A helical minibinder against a VapC family toxin

The starting design is a 94-residue minibinder that lays two helices against a largely helical surface of its target, a VapC family toxin from a type II toxin-antitoxin system of candidate phyla bacteria. All structures and outcomes here are computed predictions, untested by experiment.

Target sequence: MKKYFIDTNYFLRFFLKEEKKQFDIIYSLFQKGINKEVKLFTSVVVFFEIYWVLSSFYKKKKNKIIEFLKKILKLNFIEFENRLILEEAVNFFQKFNLDLEDCYNLAYAKLKKANQFATFDQILNKLSAENLR

Starting design: SEEEEADKRYRYRKLDQALRLFRQAYRLYLRGQESNPEDQQEAYRLYKKFLRKQRKLISALGDPSVSQEEVERLYDELKEALQELRDFVERIEQ

Here is the predicted structure of the unmutated complex.
């Protein structure tokens, strides 16, 4: 069974539908993944790149970014590196005024049962102390 | 217009280039985390500096009022930040 690493632009072109030919190529590959004809996977790096492109390039509002990231995580036929941590990171991103990277680290620290961040960022320090236990 | 379409293609190409540089920076950051705590902290600092430059460039790419000359300048700054991180990480691995 062939395995494909799904790159950042595949997600963006699939959901934003700005390029018909590219969308059709991606749709065909995703159908093969749904039908278990191929295995599809991606990484945490790609997830953060999607966030940066949505926020800084497309300048989407936070609410729309959250909606998009949740749609991506619902693609059950694609294996995500650390999917559960990414899902919790998006929940923290919705709840707190933090960038996604800090939300991911908070979610990871929660999984590891950390009590607090060792950080010089006063906001992150306080939030971690209040929310990790 | 053709000028607008050419500018859009230029900006998508630069965005792809910036993301490829990010992947290099991320790998360098991870390599730096295999060192002692003081070097881990410095690699992290240089990595965060790179991320700030990248976010600035990506924001400029999404703003059509920012000239291609300014985009190229920001891209050069991003490459410089990557090289600084690379030089540090390669030095501590010697």
């Amino acid at each position: 069974m062939k395995k494909y690493f799904i790159d950042t632009n595949y997600f963006l072109r699939f959901f934003l539908k700005e390029e018909k030919k590219q969308f059709d190529i991606i749709y065909s590959l995703f159908q093969k993944g749904i039908n278990k004809e191929v295995k599809l996977f991606t990484s945490v790096v790609v997830f953060f790149e999607i966030y940066w492109v949505l926020s800084s390039f497309y300048k989407k509002k936070k609410n729309k970014i959250i909606e998009f990231l949740k749609k991506i995580l619902k693609l059950n036929f694609i294996e995500f590196e650390n999917r559960l941590i990414l899902e919790e990171a998006v929940n923290f991103f919705q709840k707190f005024n933090l960038d996604l990277e800090d939300c991911y680290n908070l979610a990871y620290a929660k999984l590891k049962k950390a009590n607090q961040f060792a950080t010089f960022d006063q906001i992150l320090n306080k939030l971690s102390a209040e929310n990790l236990r | 217009s053709e000028e607008e379409e050419a500018d859009k293609r230029y900006r998508y190409r630069k965005l792809d280039q910036a993301l490829r540089l990010f992947r290099q920076a991320y790998r360098l950051y991870l390599r730096g985390q295999e060192s002692n705590p003081e070097d881990q902290q410095e690699a992290y600092r240089l990595y965060k500096k790179f991320l700030r430059k990248q976010r600035k460039l990506i924001s400029a790419l999404g703003d059509p009022s920012v000239s291609q000359e300014e985009v190229e300048r920001l891209y050069d700054e991003l490459k410089e930040a990557l090289q600084e991180l690379r030089d540090f990480v390669e030095r501590i691995e010697q």

On binder helix 1, Tyr12, Leu15, Leu19, Phe22 and Tyr26 cover a strip running from target Phe57 past Val53, Trp52 and Glu49 to Val45. Binder Asp16 and Arg23 add polar contacts. From helix 2, Leu51, Ile58 and Leu61 meet the stretch between target Trp52 and Phe57. All mutations are in the binder, and each trial is compared with the working design, the best one so far.

1. D63S changes a loop aspartate that only grazes target Lys59. The variant scores level with the starting design and is not kept. Serine grazes the same lysine, suggesting that this peripheral charge contributes little.

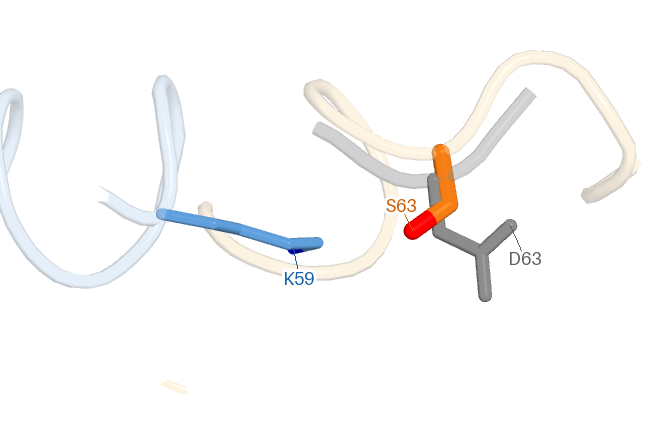
D63S beside target Lys59, with the old side chain gray, the new one orange and the target blue. Throughout, dashed lines are the polar contacts of just the one model drawn; the text goes by what most predictions agree on, which may be fewer bonds.

2. S59D replaces a helix 2 serine that hydrogen-bonds to target Lys59, partly through the backbone. Predicted binding is about the same, so serine stays. Aspartate keeps the backbone bond, forms a salt bridge with that lysine and hydrogen-bonds to target Ser56. The cost of stripping water from the charges may cancel the gain.

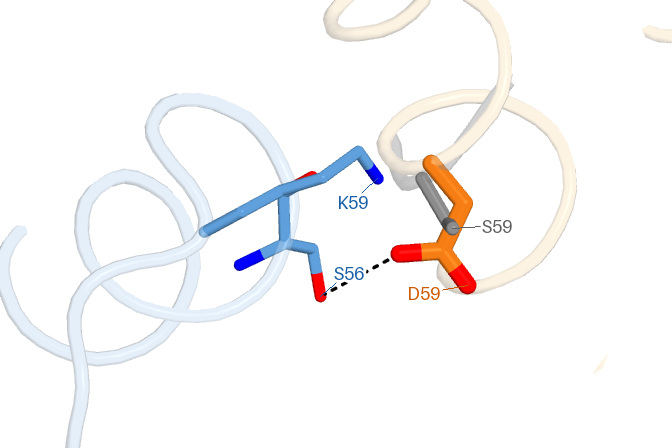
S59D with target Ser56 and Lys59.

3. L15W/Q54Y alters a helix 1 leucine resting on target Val53 and Phe57, and a helix 2 glutamine that brushes target Trp52. The pair scores far below the working design and is dropped. The binder can no longer be placed reliably, so its contacts cannot be read. Crowding by tryptophan is plausible, but the tyrosine could also be responsible.

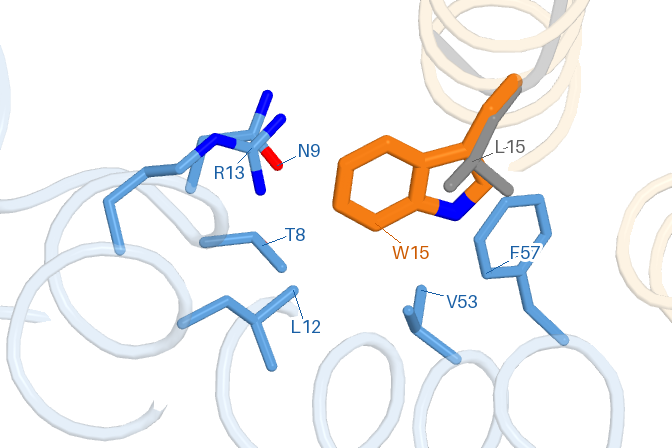
L15W laid onto the earlier design's pose, with target Thr8, Asn9, Leu12, Arg13, Val53 and Phe57.

4. Y26R/I58M replaces the tyrosine against target Val45 and the isoleucine against target Ser56 and Phe57. This variant is predicted to bind more weakly and is set aside. Arg26 hardly reaches target Val45, binder Phe22 loses that valine, and Met58 shifts to target Val53. Poorer nonpolar packing at either site could explain the decline.

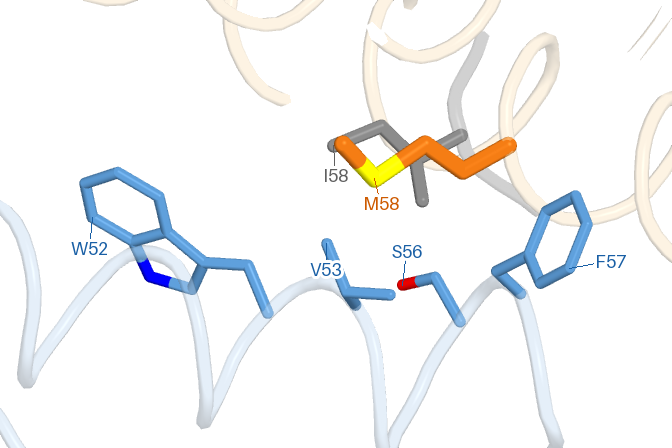
I58M with target Trp52, Val53, Ser56 and Phe57.

5. L19K puts a charge in helix 1 where leucine lies against target Glu49 and Val53. It scores below the working design, and leucine stays. Lysine hydrogen-bonds to target Asn9 and still touches target Glu49, but forms no salt bridge and leaves the valine. New contacts along helix 2 apparently cannot repay the loss of a hydrophobic side chain here.

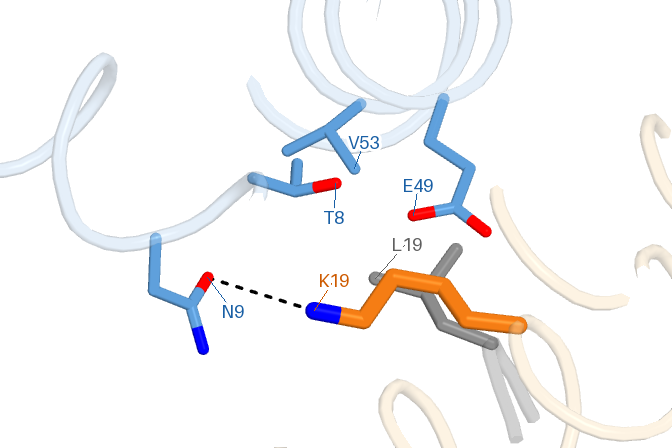
L19K with target Thr8, Asn9, Glu49 and Val53.

6. R27Q/Y47H changes a residue on each helix, neither in lasting contact with the target. The result is predicted to bind far more tightly and becomes the working design. His47 hydrogen-bonds to target Glu101, and binder Phe22 and Tyr26 now reach target Phe48, although binder Ser59 loses a hydrogen bond. Gln27 remains out of contact, making histidine the likelier contributor, but neither mutation is tested alone.

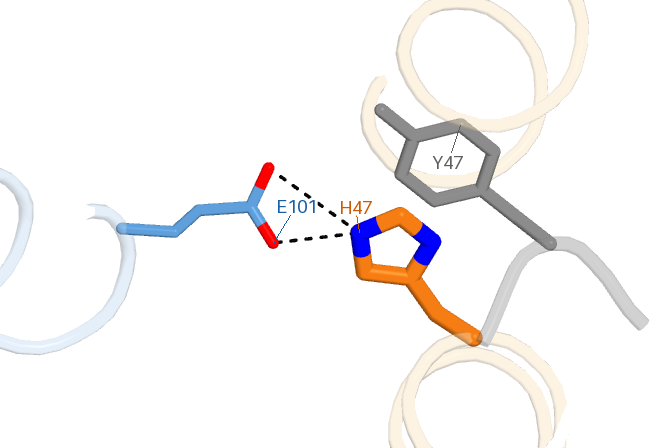
Y47H with target Glu101.

7. F22H/R23H replaces the ring lying on target Val45, Phe48, Glu49 and Trp52, and the arginine salt-bridged to target Asp7 and Glu49. Predicted binding is much weaker, and the pair is dropped. Both histidines hydrogen-bond to target Glu49, but the salt bridges go and His22 misses target Val45 and Phe48. A smaller, polar ring probably covers this patch poorly, though the two effects are not separated.

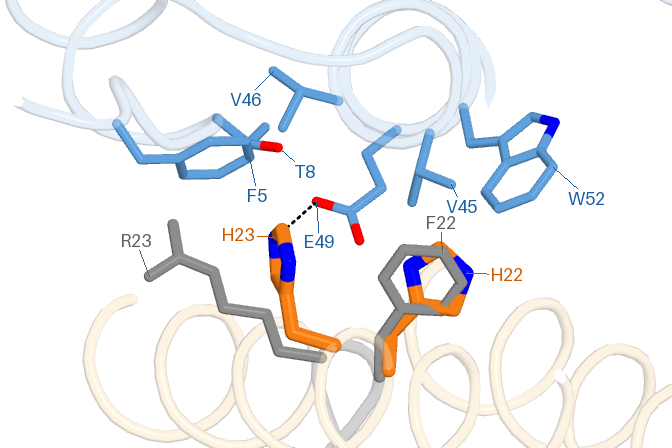
F22H/R23H, the old binder laid onto the new pose, with target Phe5, Thr8, Val45, Val46, Glu49 and Trp52.

8. Y26F removes the hydroxyl from a tyrosine touching target Val45, Phe48 and Glu101. The variant scores far below the working design and is not kept. Phe26 retains only the valine, and binder His47 loses its hydrogen bond to target Glu101, while binder Arg55 pairs with target Asp99 and Glu101. The hydroxyl's extra reach or polarity may help seat this whole region.

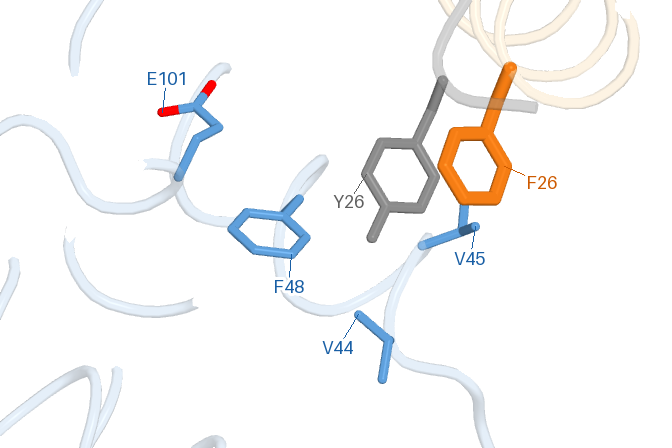
Y26F with target Val44, Val45, Phe48 and Glu101.

9. D39A trims a helix 2 aspartate that has no persistent partner on the target. The prediction hardly moves, and aspartate stays. Alanine finds no partner either, as expected away from the interface.

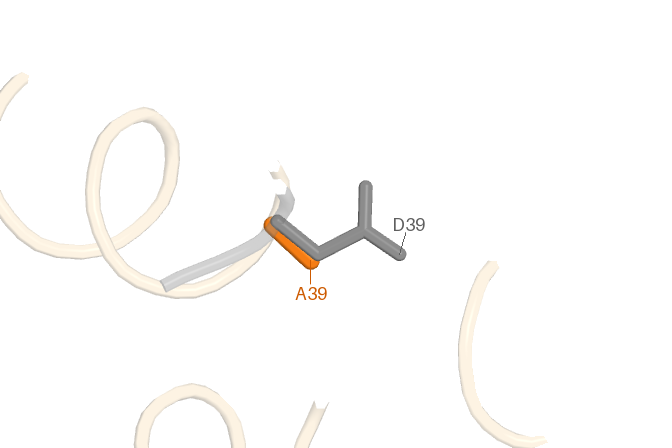
D39A, with no target residue near enough to draw.

10. Q41S/L51Y changes a helix 2 glutamine that touches target Phe120 and hydrogen-bonds to its backbone, along with the leucine on target Trp52. Scoring far below the working design, the pair is discarded. Ser41 loses contact, while Tyr51 hydrogen-bonds to target Trp52 and Glu101. Binder Phe22 and Tyr26 come off target Phe48, so either mutation may be disturbing how helix 1 sits.

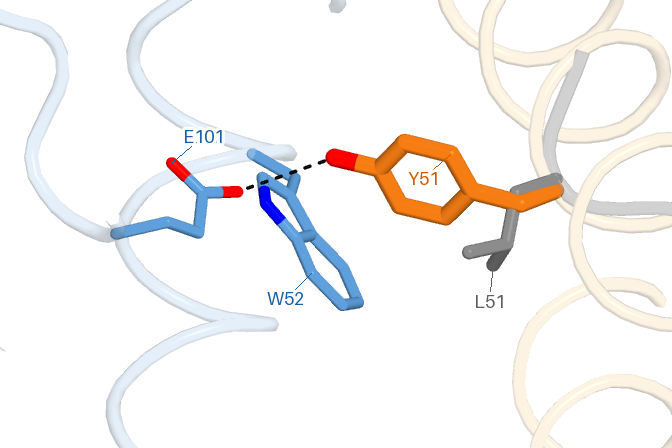
L51Y, the old binder laid onto the new pose, with target Trp52 and Glu101.

11. L51V/G62L shortens the same leucine on target Trp52 and adds a side chain at the end of helix 2, where glycine skims target Phe57 and Lys59. The variant is predicted to bind far more weakly and is dropped. No dependable pose emerges. Lost packing at position 51 and crowding at 62 are both possible, but remain guesses.

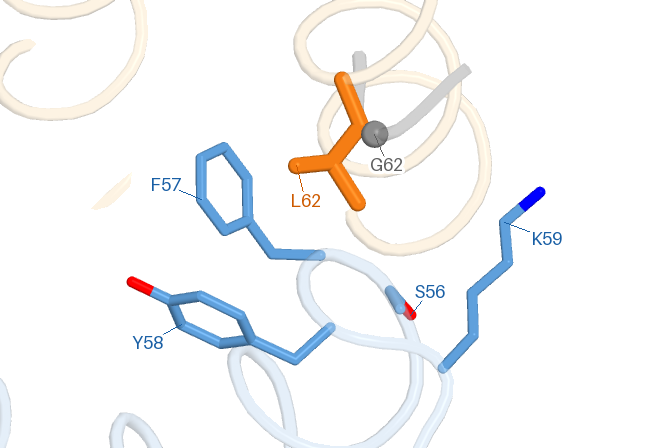
G62L with target Ser56, Phe57, Tyr58 and Lys59.

12. F22Y adds a hydroxyl to the ring seated on target Val45, Phe48, Glu49 and Trp52. It scores above the working design and is carried forward with R27Q/Y47H. Tyr22 keeps all that packing and also touches and hydrogen-bonds to target Glu101. The gain likely comes from adding a polar partner without giving up aromatic cover.

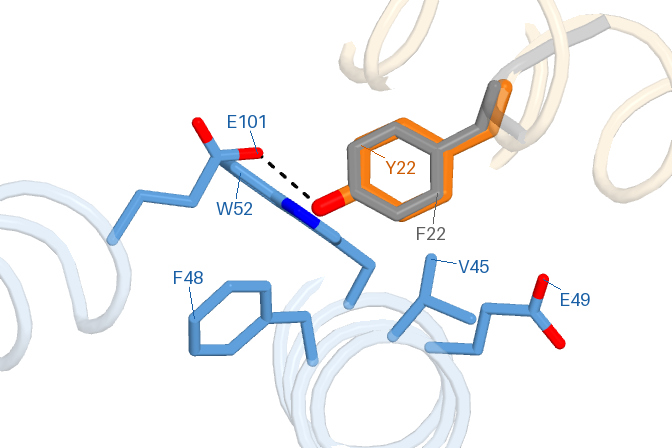
F22Y with target Val45, Phe48, Glu49, Trp52 and Glu101.

13. L15V shortens the leucine against target Val53 and Phe57. Predicted binding is essentially unchanged, so leucine stays. Valine touches only the phenylalanine, which suggests that contact with target Val53 is dispensable from this position.

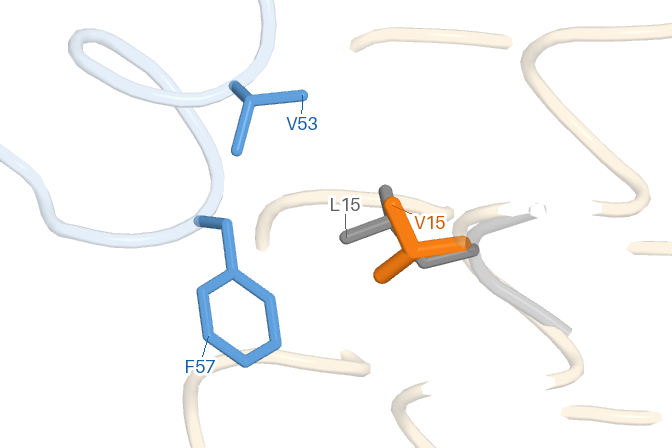
L15V with target Val53 and Phe57.

14. Y26W/I58L exchanges the tyrosine on target Val45, Phe48 and Glu101 and the isoleucine on target Ser56 and Phe57. The pair scores on a par with the working design and is not adopted. Both new residues keep those partners, and Leu58 adds target Trp52, while binder Tyr44 loses its hydrogen bond to target Asp121. Tryptophan spans what phenylalanine could not, so reach may matter more at position 26 than the hydroxyl itself.

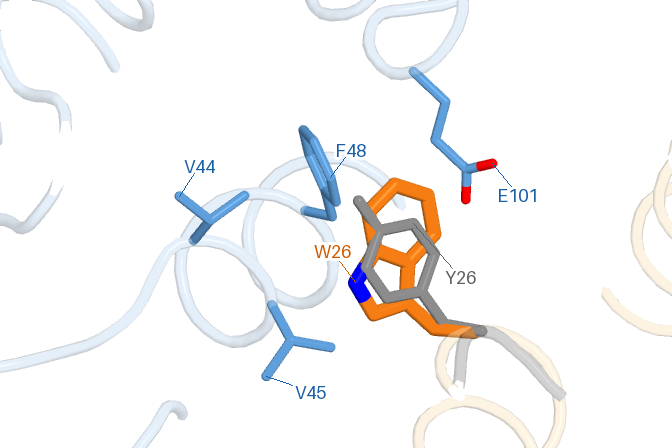
Y26W with target Val44, Val45, Phe48 and Glu101.

15. D16E/K48V alters the aspartate hydrogen-bonded to target Asn9 and a helix 2 lysine salt-bridged to target Asp99 and Asp102. Much weaker binding is predicted, and neither mutation is kept. Both new side chains lack stable contacts, and binder Tyr26, Tyr44 and His47 lose some of their hold on the target's acidic residues. Removing a positive charge from that patch is a likely cause, though Glu16 may share the blame.

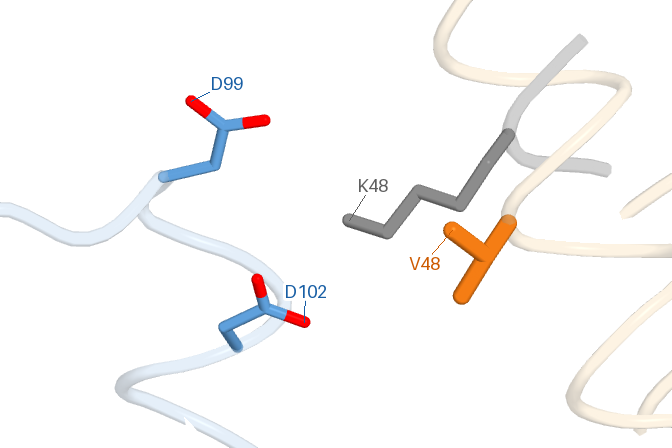
K48V with target Asp99 and Asp102.

16. L15I moves the branch point of the side chain lying on target Val53 and Phe57. The variant scores about even, leaving the working design as it is. Like valine, isoleucine keeps only target Phe57, and that appears sufficient.

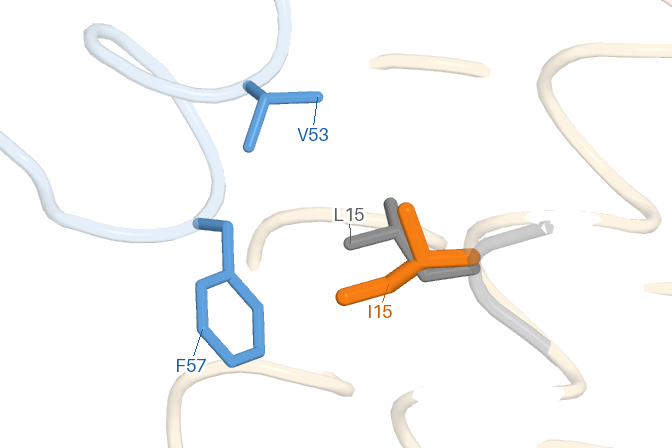
L15I with target Val53 and Phe57.

17. R23Q neutralizes the arginine that pairs with target Asp7 and Glu49. There is no clear change in predicted binding, and arginine stays. Gln23 hydrogen-bonds to target Glu49, while binder Tyr12 loses its bond to target Glu18. The salt bridges seem to offer little beyond what a neutral donor provides, which points toward His22 as the larger problem in trial 7.

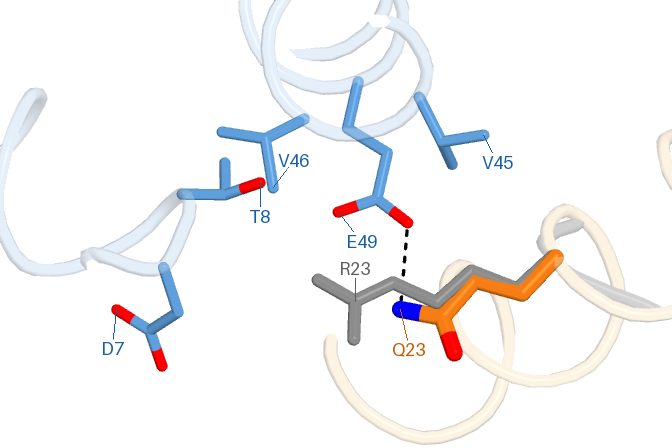
R23Q with target Asp7, Thr8, Val45, Val46 and Glu49.

18. Y44R/Q54N replaces a helix 2 tyrosine hydrogen-bonded to target Asp102 and Asp121, and the glutamine at the edge of target Trp52. The pair scores far below the working design and is dropped. Arg44 finds no stable partner despite the nearby acids, and binder Tyr22 loses packing against target Val45, Phe48 and Glu101. Asn54 hydrogen-bonds to target Trp52, and binder Arg55 to target Ser55 and Ser56. The binder may shift without Tyr44, though that mutation is not isolated.

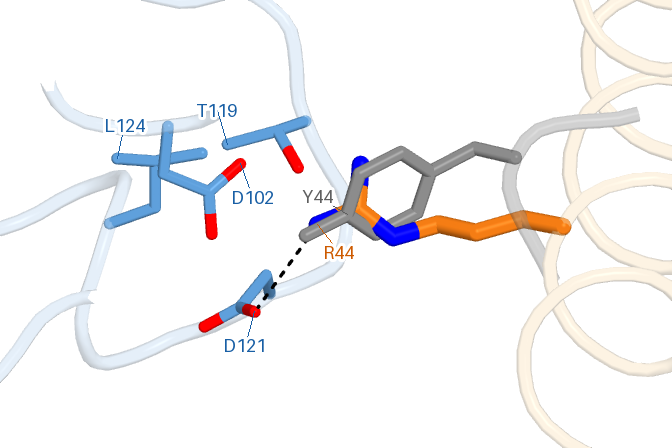
Y44R with target Asp102, Thr119, Asp121 and Leu124.

19. D16N/L51W changes the aspartate bonded to target Asn9 and the leucine on target Trp52. This variant is predicted to bind more weakly and is not kept. Asn16 preserves the hydrogen bond, and Trp51 spreads over target Tyr51, Trp52, Asp99 and Glu101, hydrogen-bonding to the glutamate. Binder Tyr12 loses target Glu18, but that was tolerated in trial 17, so the contacts do not explain the decline.

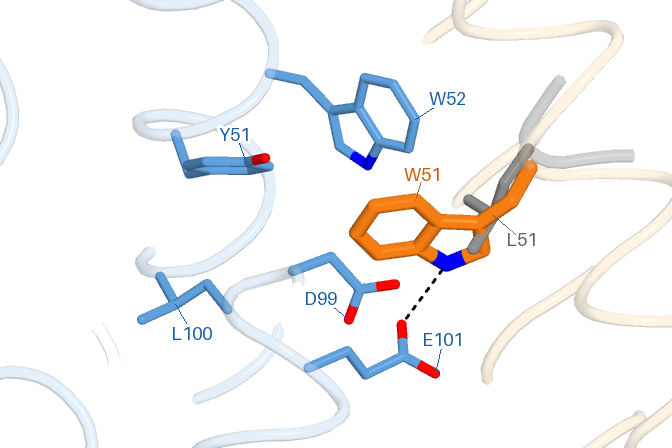
L51W with target Tyr51, Trp52, Asp99, Leu100 and Glu101.

The best design overall is F22Y/R27Q/Y47H, from trials 6 and 12. Its interface is confidently modelled, and it is predicted to bind far more tightly than the start.

Final design: SEEEEADKRYRYRKLDQALRLYRQAYQLYLRGQESNPEDQQEAYRLHKKFLRKQRKLISALGDPSVSQEEVERLYDELKEALQELRDFVERIEQ

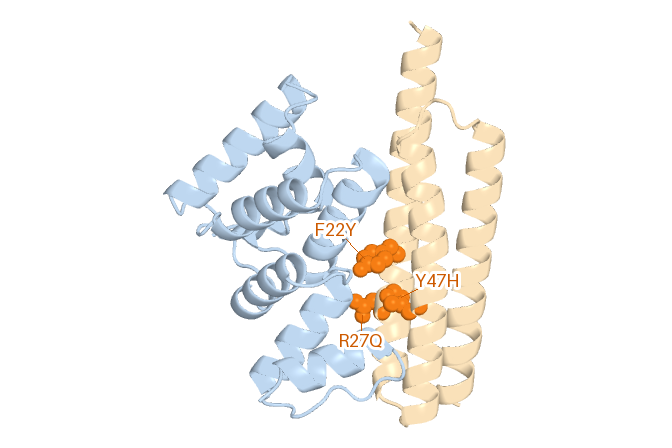
The final complex, with the target pale blue, the binder pale orange and the side chains changed by F22Y/R27Q/Y47H as orange spheres.

The predictions favor a binder that covers the target's hydrophobic strip from Val45 to Phe57 while offering hydrogen-bond donors to the acidic patch beside it. Binder positions 22 and 26 link these surfaces and need aromatic side chains long enough to touch both target Phe48 and Glu101. Tyrosine does best at 22, while 26 takes tyrosine or, alongside I58L, tryptophan. On helix 2, the favored arrangement has His47 on target Glu101, Lys48 on target Asp99 and Asp102, and Tyr44 on target Asp102 and Asp121, although the evidence for each comes from paired mutations.

Elsewhere, the predictions favor moderate aliphatic side chains: leucine at binder positions 19 and 51, leucine, isoleucine or valine at 15, and isoleucine or leucine at 58. Position 23 accepts arginine or glutamine opposite target Glu49. They argue against lysine at 19 and phenylalanine at 26 and, less directly, against histidine at 22, arginine at 26 or 44, and bulky rings at 15 or 51. Extra polar contacts are no guarantee of gain, and are best avoided when they cost the aromatic packing around target Phe48.